A glycine lies in the middle of the helical face that forms most of this site, leaving a shallow spot among larger side chains. Isoleucines run beside it, charged residues line the edges, and a pair of strands borders one end. The target is prefoldin subunit 2 from a fungus of uncertain classification, and the binder is a 112-residue nanobody.

Target sequence: MSQNDIVKEFNAYKQELQGLASKAGELEMEIEEHKLVIDTIKPMEPERTCFRLINGVLVERTVKEVLPALEANLEGISKIISVIMEQYKKKETEFIEFQKKNKIRDGQINQS

Starting nanobody: EVQLVESGGGLVQAGGSLRLSCVASGIGYNIDFMAWYRQPPGNERDWVATIDGDLKAYADSVKGRFTVSRDNAKNTLYLQMNSLEPEDTATYYCWDLRAGIWGQGTLVTVSS

Here is the predicted structure of the unmutated complex.
């Protein structure tokens, strides 16, 4: 493997790990937003009106319609985060082994 | 105006396969973060699968049998259902997590 090939592969690992971490962070923020809405509407009367603005159209819902959807949505997002975390850990392990194999110190690429 | 329309449901024997489609329509509307849910007769709506880009998550009851996918050019979400069991009998709905909208549903009946 040439030095140019090593640098290319090193940067590919970094980019993939950074992308996974960034995506997980976005989804964690969405989880917190969902939790806040759930906490706000959960004590309300089931028949109470909730309005949502969807693409400029106000859609009328009730708490009993919205709450189960938000809770199920939270579950789906959490499952995707779990998949990301598994992929991150696997790729991180591969990256550490790649660096050991090529005698690379953290954050640096050696040329000989 | 913005809507999701499921299709592909029907009557199938146990062990059989079906592919469900969810076509999204509306000016400037594109599917992104999507899920499949199902509602068995007389029961609550259950999460089945979620897709975000290439990331996919599945309920334990369908892992290995169902595959979620999408075709961005056709603005269509798919659910490939293999090795169907009578317990899979339900109305299947697609859900857009960002837009917060449901489709009308498509009925799948699995008979022995």
């Amino acid at each position: 493997m040439s030095q140019n090939d090593i640098v290319k592969e090193f940067n590919a690992y970094k980019q993939e790990l950074q992308g996974l971490a960034s995506k997980a962070g976005e989804l964690e923020m969405e989880i917190e937003e969902h939790k806040l809405v759930i906490d706000t509407i959960k004590p309300m009367e089931p028949e109470r009106t909730c309005f949502r603005l969807i693409n400029g159209v106000l859609v009328e819902r009730t708490v009993k319609e919205v709450l189960p959807a938000l809770e199920a949505n939270l579950e789906g997002i959490s499952k995707i985060i779990s998949v990301i975390m598994e992929q991150y850990k696997k790729k991180e392990t591969e990256f550490i082994e790649f660096q050991k194999k090529n005698k690379i110190r953290d954050g640096q690429i050696n040329q000989s | 105006e913005v809507q999701l329309v499921e299709s592909g449901g029907g009557l199938v024997q146990a062990g059989g396969s079906l592919r469900l489609s969810c076509v999204a329509s509306g000016i400037g509307y594109n599917i992104d973060f999507m899920a499949w849910y199902r509602q068995p007769p007389g029961n609550e709506r259950d999460w089945v699968a979620t897709i975000d880009g290439d990331l996919k998550a599945y309920a334990d009851s369908v892992k290995g049998r169902f595959t979620v996918s999408r075709d961005n050019a056709k603005n269509t979400l798919y659910l490939q259902m293999n090795s169907l069991e009578p317990e899979d009998t339900a109305t299947y709905y697609c859900w857009d997590l960002r837009a917060g909208i449901w489709g009308q549903g498509t009925l799948v009946t699995v008979s022995s």

All structures and shifts in binding described here come from computation, not experiment. A script chooses the swaps and applies them to the current lead, meaning the best design so far. Residues are numbered sequentially along each chain, with no antibody scheme.

The A57I variant is predicted to engage the target less strongly than the starting design does. In CDR2, Ala57 rests against the target's Lys79 and Ile80, and with isoleucine there the nanobody cannot be placed reliably. A branched side chain may be too bulky this close to the helix. The swap is dropped.

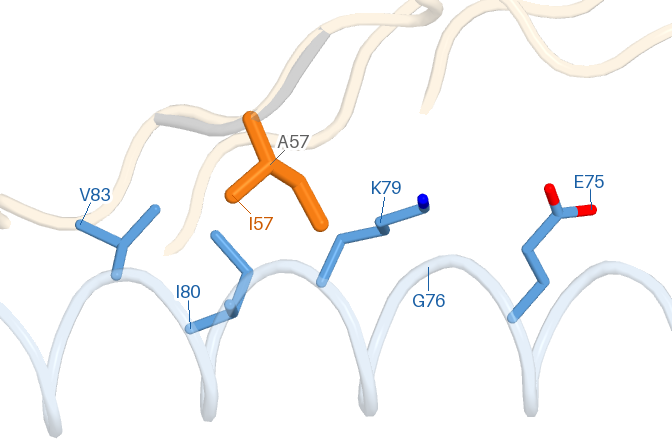
A57I is laid onto the earlier pose, with the old side chain gray, the new one orange, and target residues including Lys79, Ile80 and Val83 blue. Throughout, dashed lines are the polar contacts of just the one model drawn; some don't hold up in repeat predictions, and the text doesn't count them.

Swap in K56I, A99L and G100N, and the nanobody ends up a weaker binder in the prediction. Beforehand, Lys56 only grazes the target's Ile80 and Val83, Ala99 skims its Arg52 and Ile54, and the Gly100 backbone hydrogen-bonds to that same arginine. The variant has no dependable pose, so the loss cannot be traced to any one swap, and none is kept.

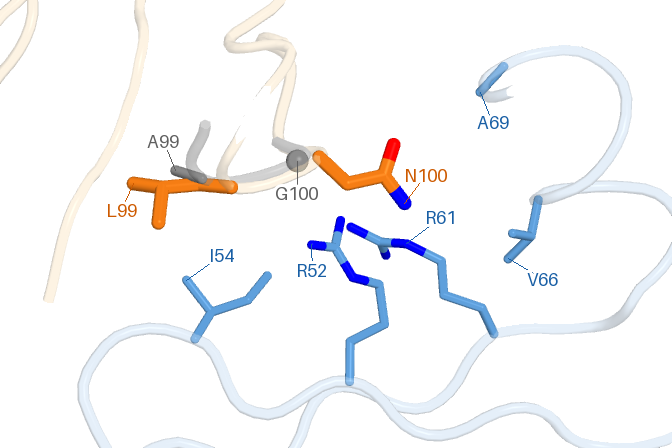
G100N and A99L are laid onto the earlier pose near the target's Arg52, Ile54 and Arg61.

Predicted binding after T50H: reduced. Thr50 of CDR2 sits against the target's Ile80, while the histidine design finds no convincing fit. The ring plausibly needs more room than the helix face leaves, and threonine stays.

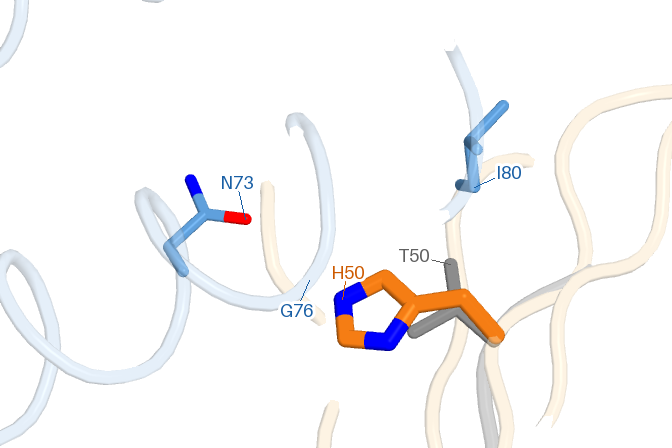
T50H is shown with the target's Asn73, Gly76 and Ile80.

For D52V, the predicted call is that it weakens binding. The binder's Asp52 forms a salt bridge with the target's Lys23. Valine has no charge to offer the lysine, which probably explains the loss, although the variant's placement is too uncertain to show new contacts. Aspartate is retained.

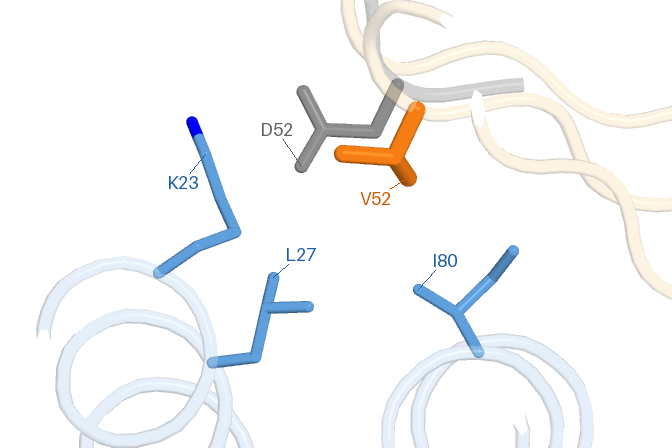
D52V is shown with the target's Lys23, Leu27 and Ile80.

The design carrying L55E, R98N and A99V is expected to hold the target less tightly than the current lead. In the lead, Leu55 lies on the target's Ile80 and Ile84, and Ala99 makes only glancing contact with the strands. The binder's Arg98 pairs with the target's Glu30 but also sits near the like charge of its Lys23. No clear pose emerges after the swaps. Putting a carboxylate against isoleucines and removing a salt bridge could both be costly, and the set is discarded.

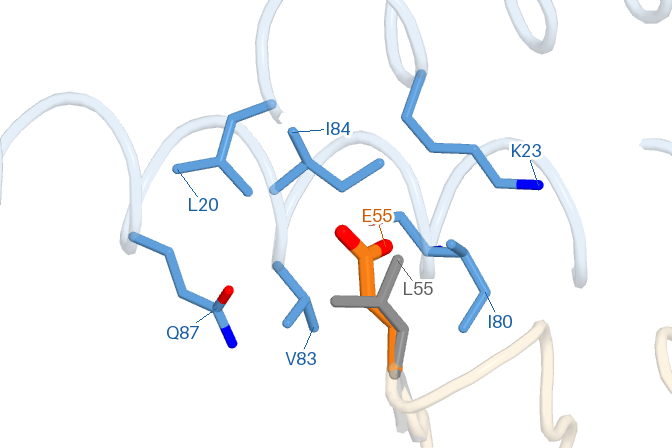
L55E is laid onto the earlier pose among target residues including Lys23, Ile80 and Ile84.

Swap in L55Q alone and the result is a weaker predicted binder, with no trustworthy pose. Glutamine is uncharged, so polarity alone seems enough to spoil the contact that leucine makes with the target's Ile80 and Ile84. The starting design remains the current lead.

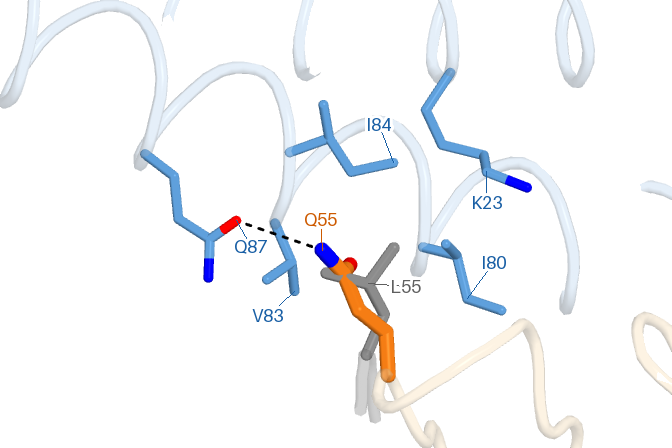
L55Q is shown with target residues including Ile80, Ile84 and Gln87.

Computed binding after F33M: improved. Phe33 in CDR1 touches the target's Leu27 and Ile77, whereas methionine keeps only the contact with Ile77. A flexible side chain might settle more comfortably here, but the contacts do not explain the gain. This design becomes the current lead.

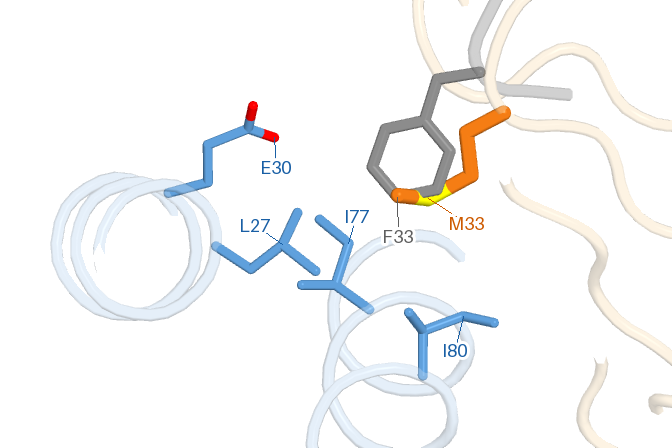
F33M is shown with the target's Leu27, Glu30, Ile77 and Ile80.

The prediction for D52N is that it reduces binding sharply. In the current lead, Asp52 bridges to the target's Lys23 and also leans on its Ile80, and the asparagine version cannot be positioned with confidence. Asparagine has nearly the shape of aspartate without the charge. Taken with the valine result, this points to the negative charge as the important feature, and Asp52 stays.

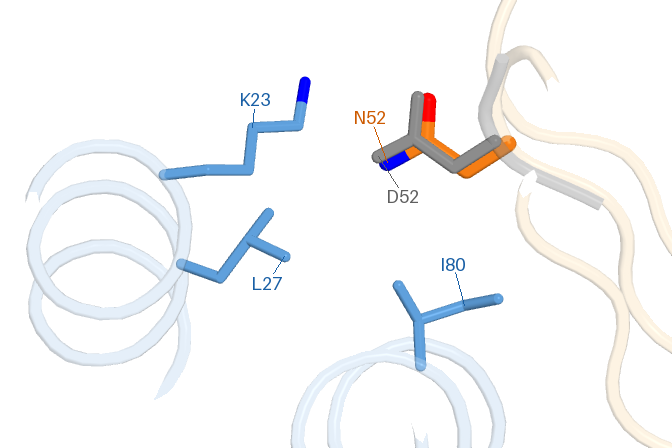
D52N is shown with the target's Lys23, Leu27 and Ile80.

The variant with N30K, M33F and G100E is predicted to engage the target far more strongly than the current lead does. Gly100 in CDR3 scarcely reaches the target's Arg52, but glutamate forms a salt bridge with it and lies against the target's Ile54. The restored Phe33 meets the target's Ile80 as well as Ile77, and binder position 30 has no steady contact before or after. The new charge pair on the strands is the likeliest source of the gain, though no design tests it alone. All three swaps carry forward.

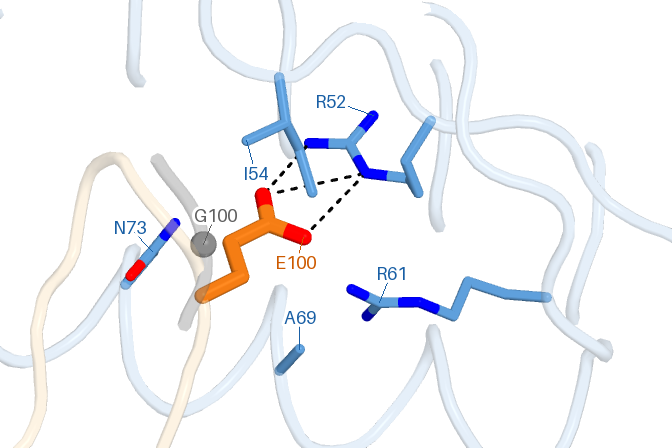
G100E is shown with target residues including Arg52, Ile54 and Arg61.

Swap in A57R and the modelled nanobody ends up a much weaker binder. Arginine keeps alanine's contact with the target's Lys79 and adds one with Val83, while the binder's Leu55 loses touch with the target's Lys23. A positive charge beside Lys79 may be unwelcome, but bulk is the explanation that also fits isoleucine at this position. Alanine is kept.

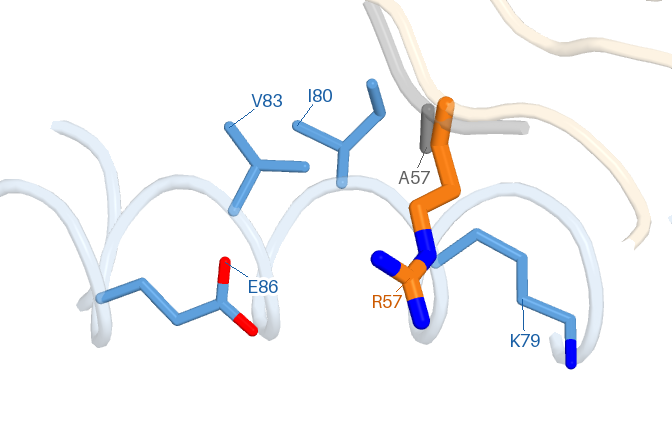
A57R is shown with the target's Lys79, Ile80, Val83 and Glu86.

Expected binding after L97I: reduced. Both residues at this CDR3 position touch the target's Asn73 and hydrogen-bond to it through the backbone, but only leucine reaches the target's Gly76. Elsewhere the binder's Phe33 and Tyr37 pick up the target's Leu27 and Ala72 respectively, while its Asp52 and Trp95 let go of the target's Ile80 and Ala72. Branching nearer the backbone may fit the shallow spot less well and nudge the whole interface. The current lead stands.

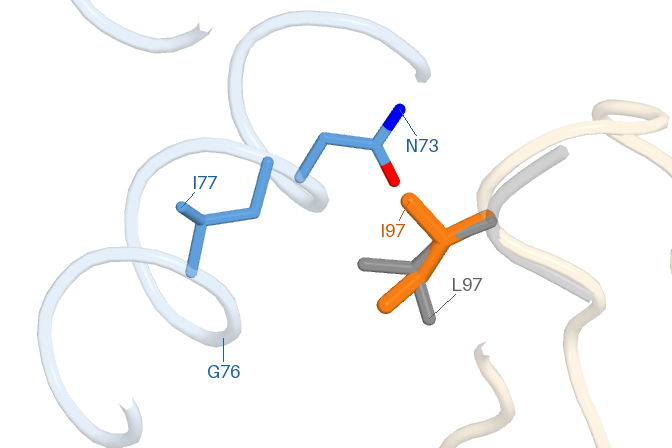
L97I is shown with the target's Asn73, Gly76 and Ile77.

For W95Q, L97H and R98N together, the predicted call is that they enhance binding. Gln95 preserves tryptophan's hydrogen bond to the target's Asn73 and its contact with Ala72, giving up Ala69. His97 keeps the backbone bond to Asn73, adds hydrogen bonds to the target's Glu30 and Asn73, and rests on Ile77 in place of Gly76. Asn98 loses arginine's salt bridge to Glu30 and merely brushes the target's Ile54.

Around them, the binder's Phe33 gains the target's Gly76 and its Tyr37 gains Ala72 and Glu75, while its Leu55 parts from the target's Lys23. Histidine appears to suit this partly polar patch and to take over Glu30 from the arginine, but the credit belongs to the three swaps as a set. They all enter the current lead.

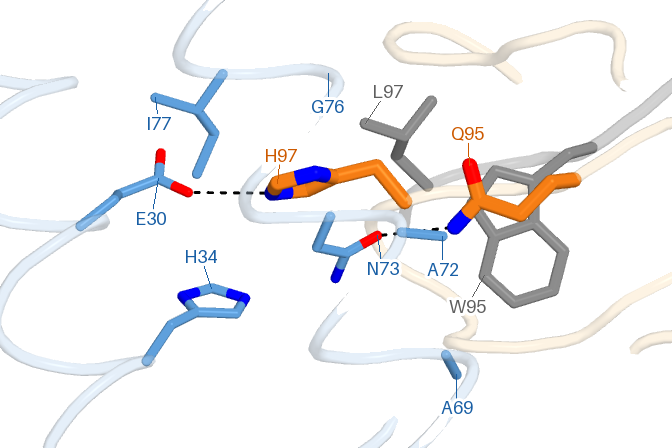
L97H and W95Q are shown with target residues including Glu30, Ala72, Asn73 and Ile77.

The Y29R, A57H and E100G variant is computed to engage the target far less strongly than the current lead does. In the lead, Glu100 pairs with the target's Arg52, lies against its Ile54 and Leu70, and makes a backbone hydrogen bond to its Arg61. The binder's Ala57 touches the target's Lys79, and its Tyr29 hardly meets the target's Asn55. The variant has no reliable placement. Stripping away the glutamate side chain and crowding position 57 are both plausible causes, and the design is set aside.

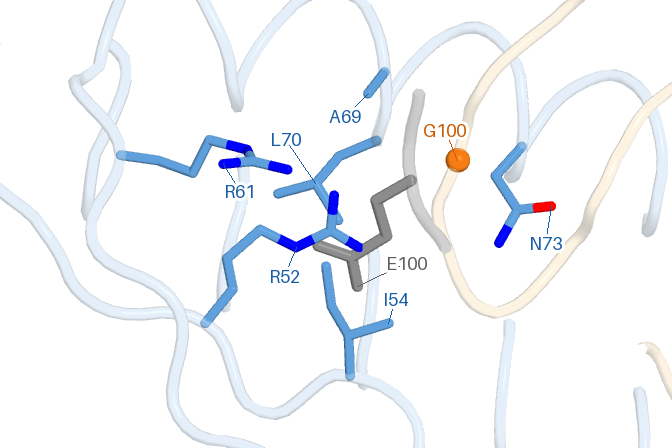
E100G is shown with target residues including Arg52, Ile54, Arg61 and Leu70.

Swap in F33L, L55F and K56I, and the nanobody is predicted to bind much like the current lead. Phe33 covers the target's Gly76, Ile77 and Ile80, whereas leucine only skims Ile77. Phe55 keeps the target's Ile80 and Ile84 and extends to its Leu20, Lys23 and Gln87. Ile56 stays as peripheral as the lysine, and the binder's Ile27 gains a backbone hydrogen bond to the target's Asn55. Gains at one position may offset losses at another, and the swaps are not adopted.

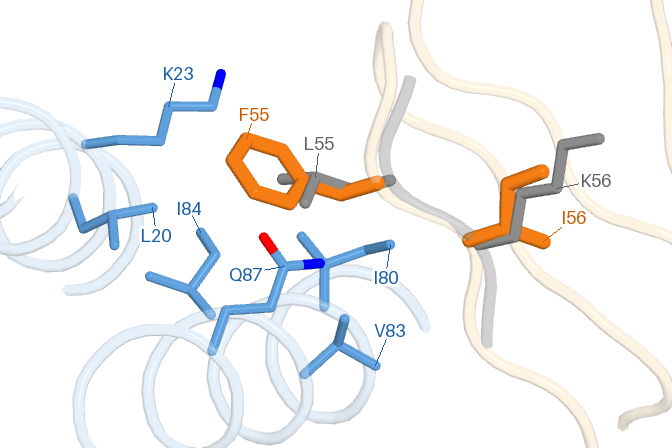
L55F and K56I are shown with target residues including Leu20, Lys23, Ile80, Ile84 and Gln87.

Predicted binding after K56H: essentially unchanged. The binder's Lys56 has only faint contact with the target's Ile80 and Val83, and histidine just brushes Val83. This side chain seems to contribute little to the interface, and the current lead keeps its lysine.

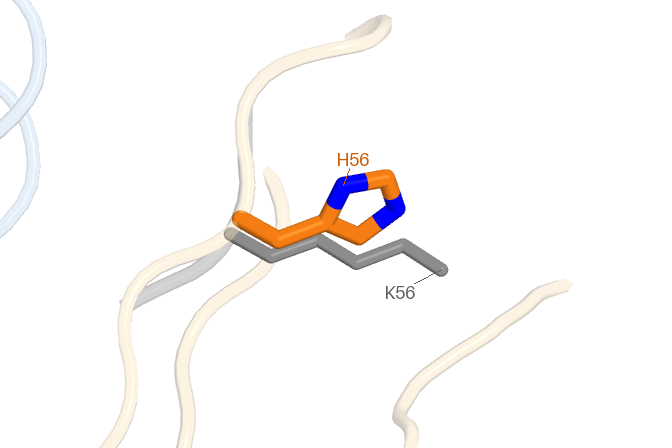
K56H is shown with no target residue close enough to be drawn.

With K56Q, A57L and I101L, the prediction is a steep fall in binding. In the lead, Lys56 is marginal and Ile101 only grazes the target's Arg61, while Ala57 sits directly against the target's Lys79. The variant yields no credible pose. Leucine at 57 is the natural suspect given the single swaps there, though this design does not isolate it. Nothing carries forward.

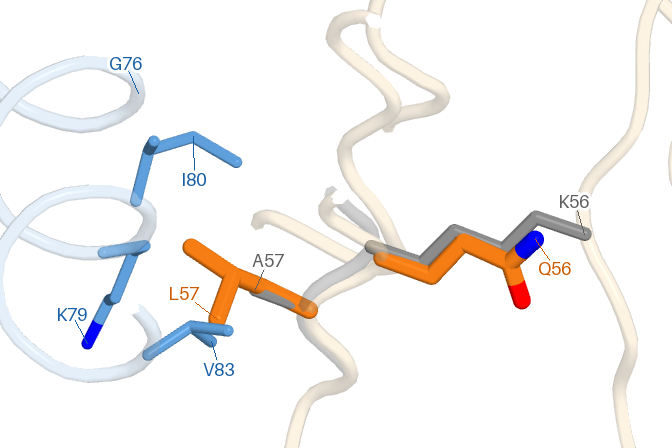
A57L and K56Q are laid onto the earlier pose beside the target's Gly76, Lys79, Ile80 and Val83.

The A57I, N98Y and A99P variant is expected to engage the target much less strongly than the current lead does, and its pose is unresolved. Before the swaps, Ala57 meets the target's Lys79, Asn98 lightly touches the target's Ile54, and the Ala99 backbone hydrogen-bonds to the target's Arg61. Isoleucine at 57 is already unfavorable alone. Proline, which restricts the backbone and lacks an amide hydrogen, could also disturb the bond to Arg61, while the tyrosine's part is unknown. The current lead is unchanged.

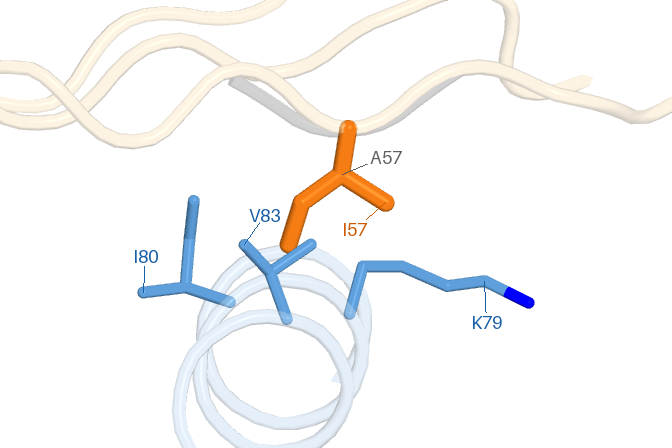
A57I is laid onto the earlier pose beside the target's Lys79, Ile80 and Val83.

The best design overall is the one produced by W95Q, L97H and R98N. It also carries N30K and G100E, has its original Phe33 back, and is predicted to bind far better than the start, with a confidently modelled interface.

Final sequence: EVQLVESGGGLVQAGGSLRLSCVASGIGYKIDFMAWYRQPPGNERDWVATIDGDLKAYADSVKGRFTVSRDNAKNTLYLQMNSLEPEDTATYYCQDHNAEIWGQGTLVTVSS

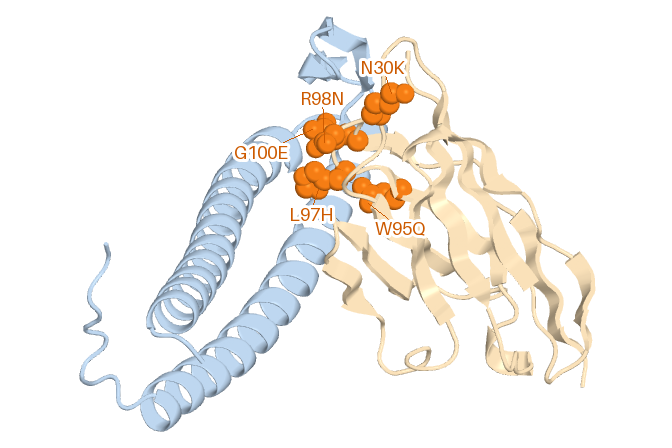
The whole final complex is shown with the target pale blue, the binder pale orange, and the side chains that differ from the start as orange spheres.

The predictions favor a binder that covers the target's helix from Gly76 to Ile84 with mostly nonpolar groups. The binder's Phe33, a compact Thr50 and Leu55 do this, while its framework residues Tyr37, Trp47 and Trp102 line the target's Ala72, Glu75 and Lys79. Position 33 takes a large hydrophobic side chain, with methionine ahead of phenylalanine in the starting background. Position 55 suits leucine, and phenylalanine is tolerated there in one combination.

On either side of that patch, the favored design has acidic residues facing basic ones: binder Asp52 with target Lys23, and binder Glu100 with target Arg52. Between them, Gln95 and His97 hydrogen-bond to the target's Asn73, with the histidine also reaching its Glu30, and the backbone at binder positions 99 and 100 holds the target's Arg61. Position 56 appears to have some freedom.

The predictions argue against neutralizing Asp52, making position 55 polar, or placing histidine at 50 or isoleucine at 97. Removing Glu100 and putting proline at 99 also look risky, though that evidence comes from combined swaps. Most consistently, they favor keeping alanine at 57, since every design with a larger side chain there is predicted to bind more weakly.